# Fitting an antibody to the helices and loops of DsrE

How do you grip a surface where small hydrophobic side chains sit among acids and arginines? A binder has to cover the greasy parts while compensating any polar group it takes away from water. That is the problem posed by this site on the putative sulfurtransferase DsrE, approached here with an antibody Fv.

Target sequence: MRYALLVQGAPYSSQASHSALRFAAALLARGHHLACVFFYHDGVYNAARLAAPPQDEPHLLDAWRRLSEEHGTQLQVCIAAALRRGLLDEREASRHGKSGHSVEPPFELTGLGQLIDLGLGVDRLVTFAP

Starting design: VH: QVQLVQSGAEVKKPGASVKVSCKASGYTLTYYVTHWVRQAPGQGLEWMGYINAKNDNKKYNEKFKGKATMTSDTSASTAYMELSSLRSDDTAVYYCARSENILNYAFAYWGQGTTVTVSS VL: DIVMTQSPSTLSASVGDRVTITCKASQSISTSLAWYQQKPGKAPKLLISDASKLQSGVPSRFSGSGSGTEFTLTISSLQPDDFATYFCQQYYTSSTTFGQGTKLEIK

Computed backbone of the complex, before any changes:
């Protein structure tokens, strides 16, 4: 089966991101295809590379990155939600005159139209809200 | 039960190539990445890279780029690692390994190792 | 790359001793650390994952602790089967690295 996940809760402030990551691992271990993970609303904070969690906590960004690298899952971040929260990639940081950026590959800023199109192209869309 | 069975020992001359195989059983090769680890005689363990047999995604340790080439044959449930332009310091035991599960990246399953000896 | 430094390099001990092996990371790796046991001519065997999670079938005399940059493996009462080389591994990054090893020898 082809899956997409919609993650709406921030890491470190709800269980949504942890639950999504565990669900992603379980479906991959059963031979399903995880085409994409969409980060929307506060879920966009999963792509914040400058976050510095305590040393004894898991780093969820690194888990998503490794899952994408190893399994080919696309990590898409709602551009409107990200920009409102100060989460820019290198291109958007340059366009807005910022001296740094928060979002890097494999996380990609994308529009909500992409979410709709991919939702129509998968067998299951599973939402993880705060 | 998960098992990784590697090809037998190889003795090669400098300049030759060797291709080590790692046959997976008890699981589907395309569901998990396969890692390669080197251990030179009397030395520690060195990670060489990984391959995902489903999508051919690969990552190499920079030290082994240009030396090692990882491939797979999903119909044979087998991962391969080829070493080119062999030198005496390529003499080592080469292991394939797999993580316990997708998010637990510790290597729970290991092949028995393949000894590659490079000598004139 | 994240450098993993083990100490001591060699440890001589007797059956029944409590032994501790230390692994230090060059930067924080959270709890993304494993411990392996390797006997001569054999592949490594996973003992502990996530710094402290004992693997199924591993005796309870083995324990792990630590987070961030400093980690320990403890054997509470050394048995004859425990004489081997021990490695730590970080998997905080996909470019995983191992410590240089600690050889545990019978005194």
């Amino acid at each position: 089966m082809r899956y997409a996940l919609l993650v709406q809760g921030a890491p470190y402030s709800s269980q949504a991101s942890h639950s999504a990551l565990r669900f992603a691992a379980a479906l991959l271990a059963r031979g399903h295809h995880l085409a994409c993970v969409f980060f929307y609303h506060d879920g966009v904070y999963n792509a914040a590379r400058l976050a510095a969690p305590p040393q004894d906590e898991p780093h969820l960004l690194d888990a998503w990155r490794r899952l994408s690298e190893e399994h080919g899952t696309q990590l898409q971040v709602c551009i409107a939600a990200a920009l409102r929260r100060g989460l820019l990639d290198e291109r958007e940081a340059s366009r807005h005159g910022k001296s740094g950026h928060s979002v890097e590959p494999p996380f990609e800023l994308t529009g909500l139209g992409q979410l709709i199109d991919l939702g129509l192209g998968v067998d299951r869309l599973v939402t993880f809200a705060p | 039960q998960v098992q990784l069975v590697q090809s037998g020992a190889e003795v090669k001359k400098p300049g030759a190539s060797v291709k080590v195989s790692c046959k997976a059983s008890g699981y589907t090769l395309t569901y998990y990445v396969t890692h390669w680890v080197r251990q030179a005689p009397g030395q520690g363990l060195e990670w060489m890279g990984y391959i995902n047999a489903k999508n051919d995604n690969k990552k190499y340790n920079e030290k082994f780029k240009g030396k090692a080439t990882m491939t797979s044959d999903t119909s044979a449930s087998t991962a391969y690692m080829e070493l080119s332009s062999l030198r005496s310091d390529d003499t080592a035991v080469y292991y394939c390994a797999r993580s316990e599960n997708i998010l637990n990246y510790a290597f729970a399953y290991w092949g028995q190792g393949t000894t590659v000896t490079v000598s004139s | 790359d994240i450098v993993m430094t083990q100490s001591p390099s060699t440890l001589s001990a007797s059956v029944g001793d409590r032994v501790t092996i230390t692994c230090k990371a060059s930067q924080s790796i959270s709890t993304s650390l494993a411990w392996y046991q390797q006997k001569p001519g054999k592949a490594p065997k996973l003992l502990i994952s996530d710094a402290s999670k004992l693997q199924s079938g591993v005796p309870s005399r083995f324990s792990g602790s630590g987070s961030g940059t400093e980690f320990t493996l403890t054997i509470s009462s050394l048995q004859p089967d425990d004489f081997a080389t021990y490695f730590c591994q970080q998997y905080y990054t996909s470019s995983t690295t191992f410590g240089q090893g600690t050889k545990l020898e019978i005194k």

All structures and outcomes here are computed, and none is confirmed by experiment. HC and LC mark the antibody's heavy and light chains, each numbered sequentially, and residues without a chain label belong to the target. Each mutant is compared with the working design, the best so far. The starting design has no reliably modelled binding pose.

## The first CDRs and HC CDR2

LC S30Y appears strongly beneficial to predicted binding and is kept. The complex now takes a defined pose, with this CDR1 tyrosine lying against P53, P54, Q55 and H59 in a target loop. Aromatic rings pair well with prolines, which may help settle this particular design.

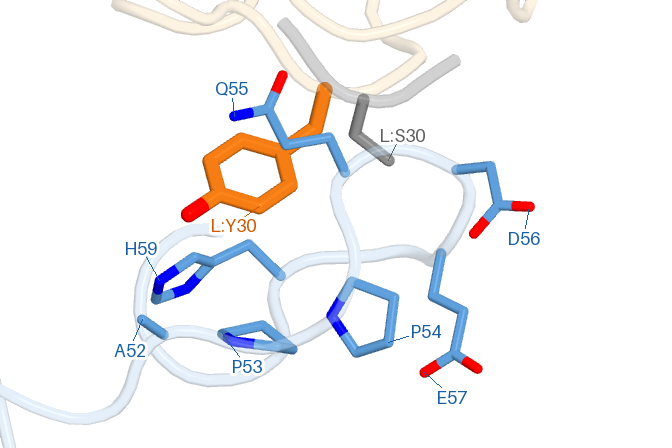
LC S30Y beside target P53, P54, Q55 and H59, with the old side chain gray, the new one orange and target residues blue. Here and below, any dashes link polar atoms that lie close in one sampled model; the text goes by what most predictions agree on, which may be fewer bonds.

HC Y50A sharply reduces predicted binding and is dropped. The CDR2 tyrosine rests against E70 on a target helix, and with alanine the whole pose becomes uncertain. A methyl group probably cannot replace the ring's broad surface.

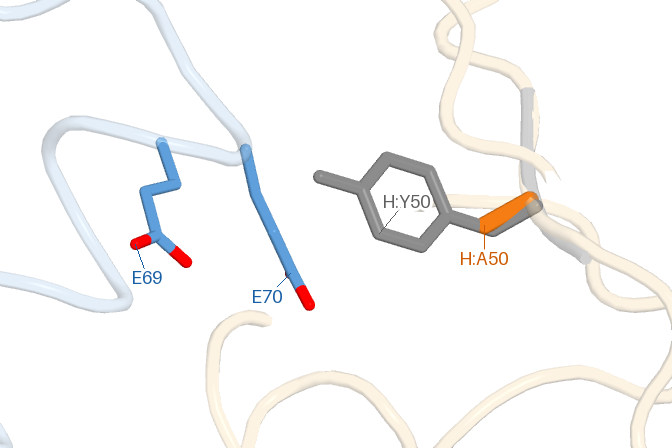
HC Y50A, laid onto the earlier design's pose, near target E69 and E70.

HC Y31N improves predicted affinity and joins the working design. The CDR1 tyrosine leans on R30 and G31, whereas asparagine touches A29 and hydrogen bonds to its backbone. That bond may outweigh the lost ring contacts and HC I102's lost contact with A29.

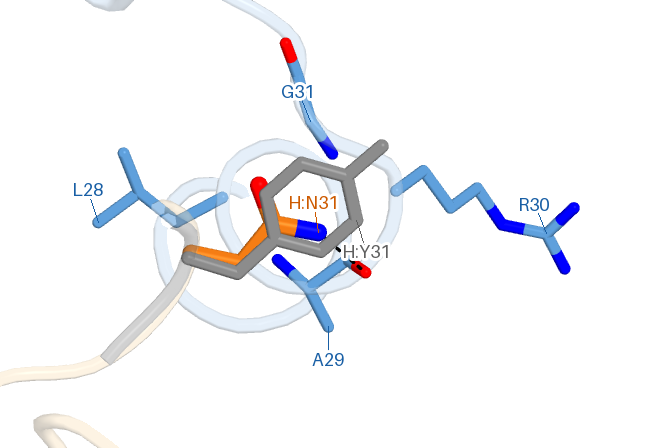
HC Y31N near target A29, R30 and G31.

The reversal LC Y30S is computed to be roughly affinity-neutral, so tyrosine stays. Serine trades ring packing for hydrogen bonds to the backbone of Q55 and E57, while LC S28 loses its bond to Q55. With HC N31 in place, either way of holding this loop seems to serve.

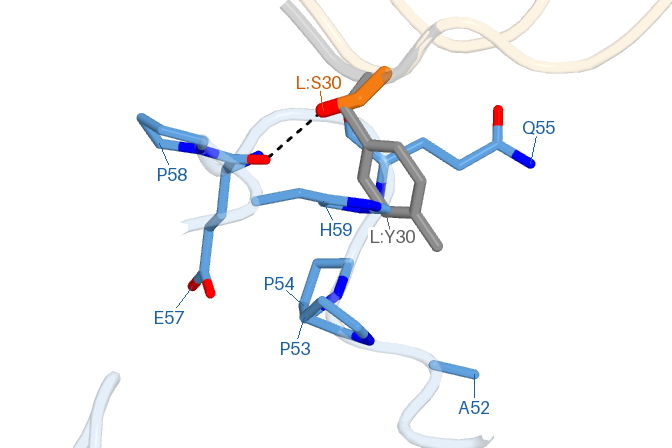
LC Y30S beside target P53, P54, Q55 and E57.

HC V33Q appears highly detrimental to modelled binding and is discarded. This CDR1 valine sits against E70, and glutamine leaves no dependable pose. A longer, polar side chain may fit poorly here.

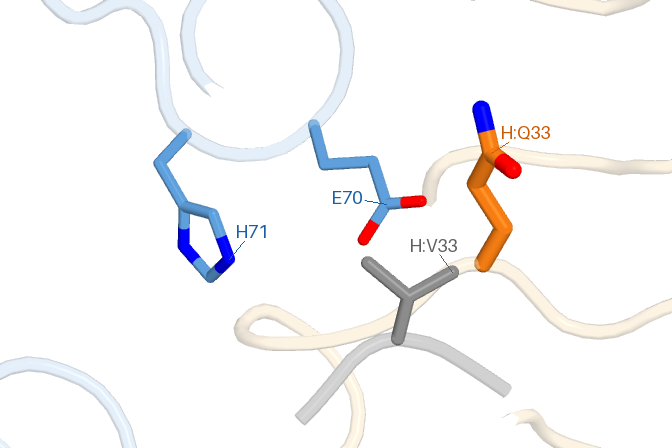
HC V33Q near target E70 and H71.

HC K54T greatly reduces expected binding, so lysine remains. From CDR2, it hydrogen bonds to the backbone of G31 and H32. Threonine, probably too short to reach, makes no lasting contact. HC N31's packing against A29 and HC N55's bond to the H71 backbone also disappear.

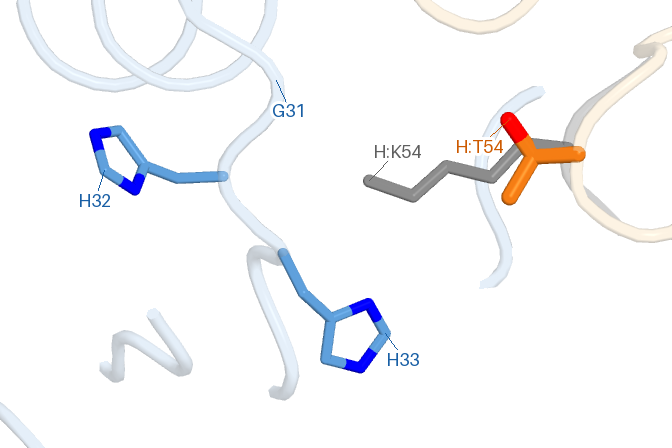
HC K54T beside target G31, H32 and H33.

LC T31S weakens predicted affinity and is set aside. The CDR1 threonine presses against D56, while serine only grazes Q55 and D56. Both carry a hydroxyl, so threonine's extra methyl likely supplies the useful packing.

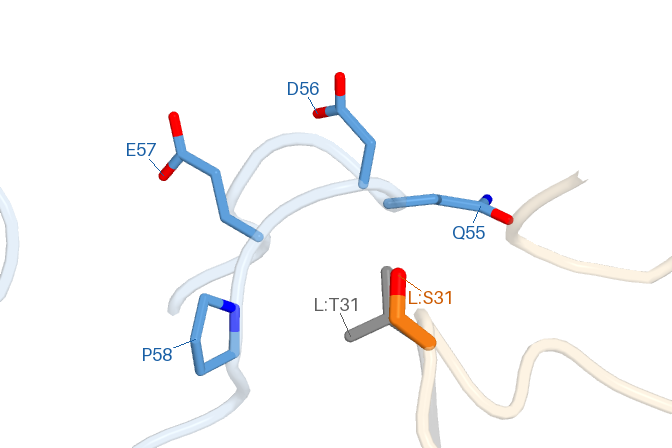
LC T31S near target Q55 and D56.

## Around the helix ends

HC Y50S is predicted to lower affinity and is not kept. Serine gives up the ring's contact with E70 and finds no stable replacement. Together with the alanine mutant, this suggests the position needs bulk, which a hydroxyl on a short stalk cannot provide.

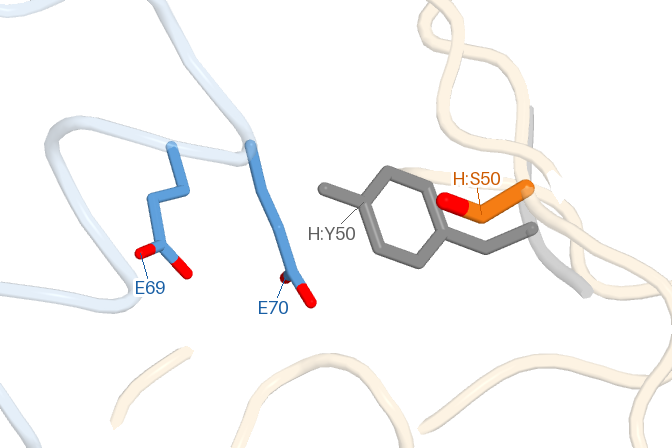
HC Y50S near target E69 and E70.

HC N57I and LC K53T together appear beneficial to predicted binding, and both CDR2 edits carry forward. HC N57's hydrogen bond to the E69 backbone gives way to an isoleucine that merely brushes E69 through G72, and HC N31 loses its packing against A29. LC position 53 has no consistent target contact before or after. These contacts do not explain the gain, and neither edit can be credited alone.

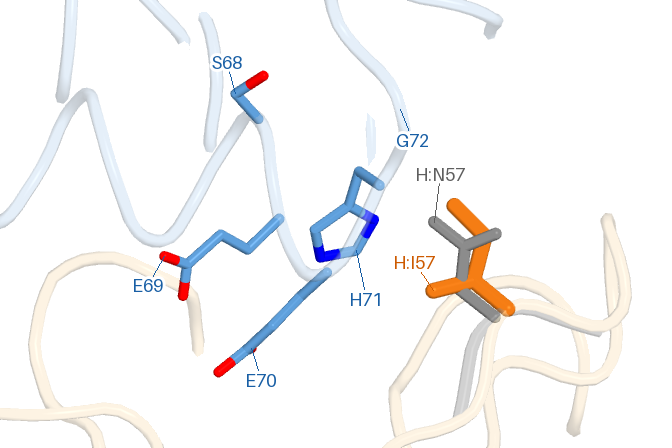
HC N57I beside target E69, E70, H71 and G72.

HC K54R does essentially nothing to modelled binding, and the working design keeps lysine. Arginine retains the bond to the G31 backbone and rests against that residue, but loses the bond to H32. HC N31 also regains its packing against A29. Unlike threonine, both long, positive donors seem able to reach this loop.

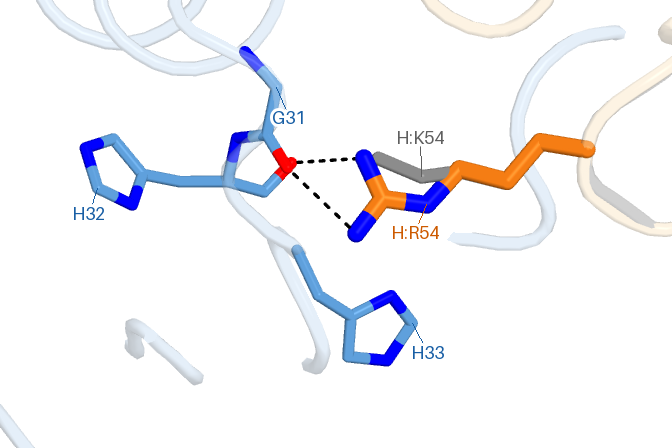
HC K54R beside target G31, H32 and H33.

HC I57K weakens expected affinity, so isoleucine stays. Lysine replaces glancing contacts with packing against G72, but HC CDR3 changes partners too. HC N101 leaves A25, and HC I102 exchanges A24 and A25 for A29 and H71. The cost may lie in that rearrangement.

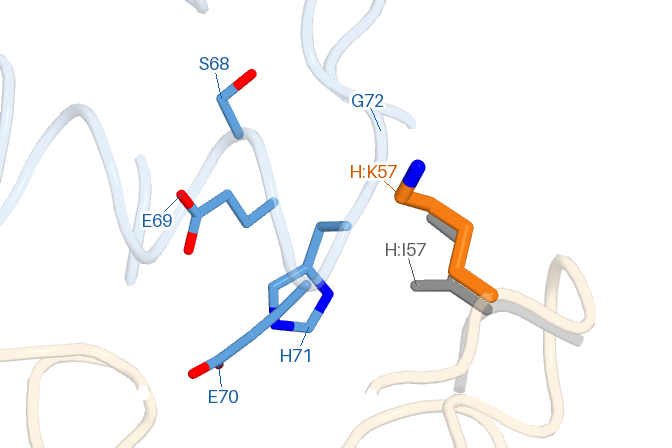
HC I57K near target E69, H71 and G72.

## The CDR3 loops and their neighbors

HC Y105W combined with LC Y30S is computed to reduce affinity, and neither is kept. In HC CDR3, tryptophan preserves tyrosine's contact with R66 and adds A63. The LC serine again swaps ring packing for bonds to the Q55 and E57 backbone, and LC S28 lets go of Q55. Serine's earlier neutrality casts suspicion on tryptophan, but this pair cannot settle the matter.

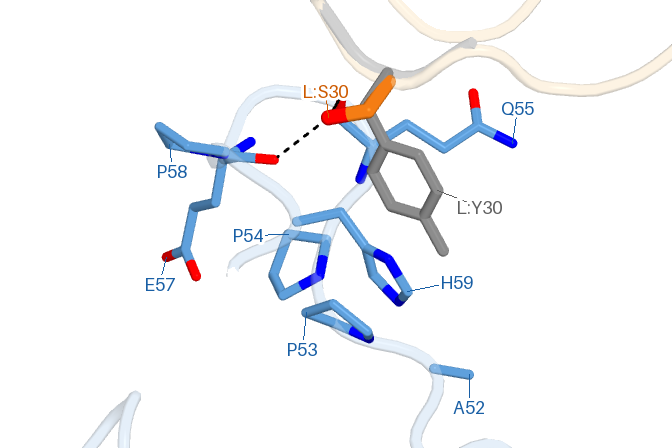
LC Y30S, one of the paired edits, near target P53, Q55, E57 and H59.

LC Y92K appears to help predicted binding and enters the working design. The CDR3 tyrosine contacts H59 and D62 and hydrogen bonds to the latter. Lysine forms a salt bridge with D62, and the backbone of LC T93 gains a bond to R66. These gains plausibly outweigh placing a positive charge near R65.

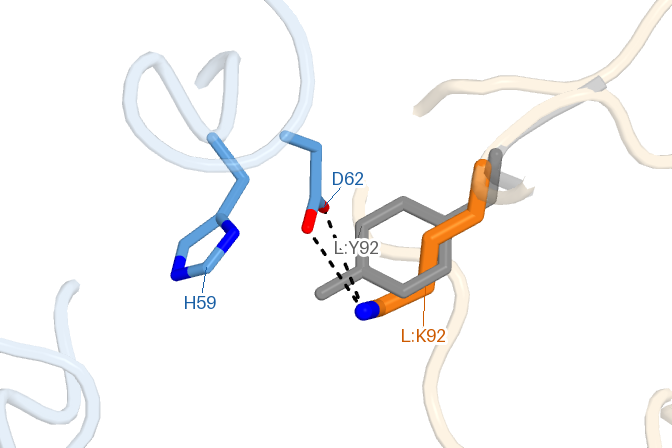
LC Y92K beside target H59 and D62.

HC Y105W on its own reduces modelled binding and is dropped. Tryptophan keeps the R66 contact and adds packing and a hydrogen bond with E70. However, HC N101 loses A25, and HC I102 loses A24 and L67. The larger ring may gain its contacts at the expense of the rest of the loop.

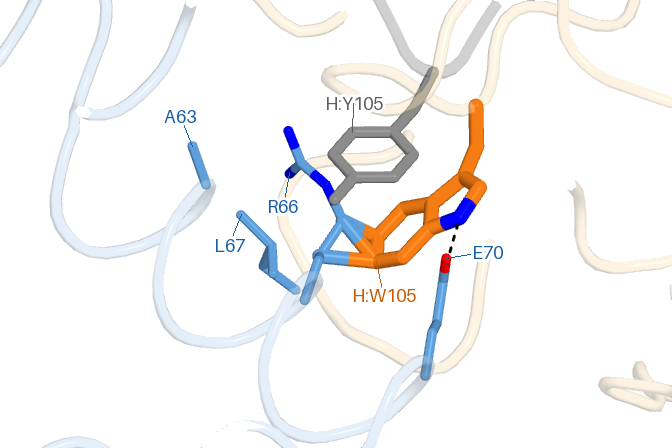
HC Y105W among target A63, R66, L67 and E70.

HC N31L leaves predicted affinity about where it is, so asparagine remains. Leucine still touches A29 but cannot hydrogen bond to its backbone. New bonds from HC N52 to H71 and from the HC I102 backbone to R66 may offset both this loss and reduced packing by HC Y32 and HC I102 along the helix carrying A29.

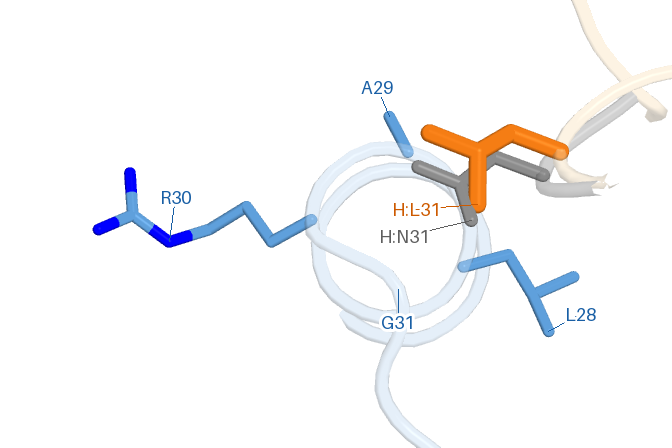
HC N31L near target L28, A29 and R30.

HC V33R is predicted to be strongly affinity-reducing and is rejected. Arginine keeps valine's contact with E70 and even adds a salt bridge. Although other contacts also form, HC N55 loses its bond to the H71 backbone, HC N101 loses A25 and HC I102 loses A24. As with glutamine, a long side chain seems to disturb a spot suited to compact valine.

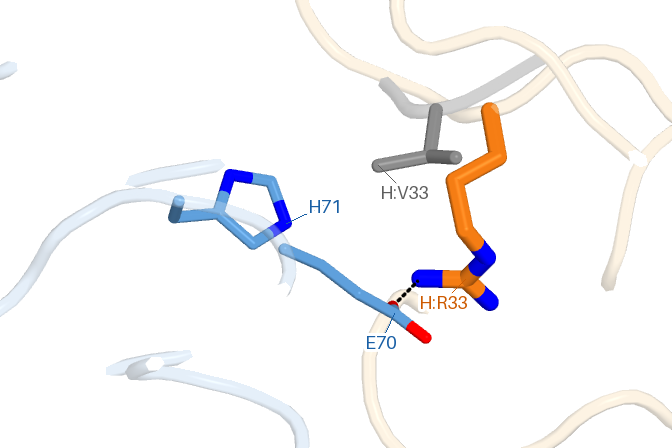
HC V33R beside target E70 and H71.

## The interface as a whole

The best design carries HC Y31N, HC N57I, LC S30Y, LC K53T and LC Y92K. Its interface is confidently modelled, and its predicted binding is far better than that of the start.

Final design: VH: QVQLVQSGAEVKKPGASVKVSCKASGYTLTNYVTHWVRQAPGQGLEWMGYINAKNDIKKYNEKFKGKATMTSDTSASTAYMELSSLRSDDTAVYYCARSENILNYAFAYWGQGTTVTVSS VL: DIVMTQSPSTLSASVGDRVTITCKASQSIYTSLAWYQQKPGKAPKLLISDASTLQSGVPSRFSGSGSGTEFTLTISSLQPDDFATYFCQQYKTSSTTFGQGTKLEIK

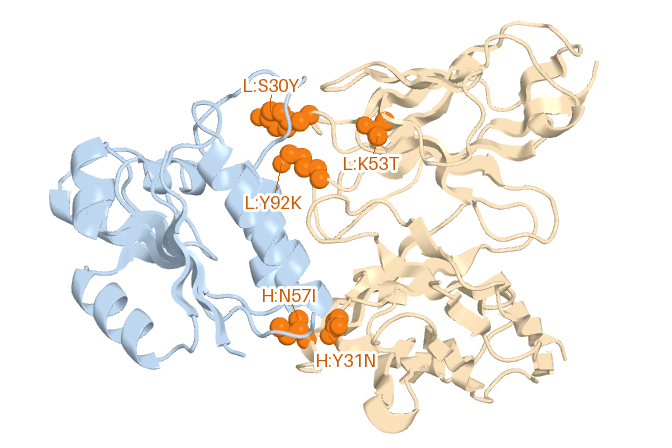
The final complex, with the target pale blue, the binder pale orange and side chains that differ from the start as orange spheres.

The predictions favor a binder that lays hydrophobic side chains across the target's helices: HC I102 against A24, A25, L28 and L67, and HC L103 against L21, R22 and A25. Nearby, they prefer compact HC V33 and aromatic HC Y50 against E70, with HC Y105 over R66.

Around that center, they favor hydrogen bonds to the target's backbone, especially from lysine or arginine at HC 54, and a lysine at LC 92 to pair with D62. Threonine suits LC 31, and isoleucine does better than lysine at HC 57. HC 31 accepts asparagine or leucine. Tyrosine at LC 30 helps the starting design greatly, though serine matches it once HC N31 is present.

The predictions argue against shrinking HC 50, HC 54 or LC 31, placing long polar side chains at HC 33, and enlarging HC 105 to tryptophan. Even a new salt bridge or hydrogen bond can be a poor trade when established contacts give way around it.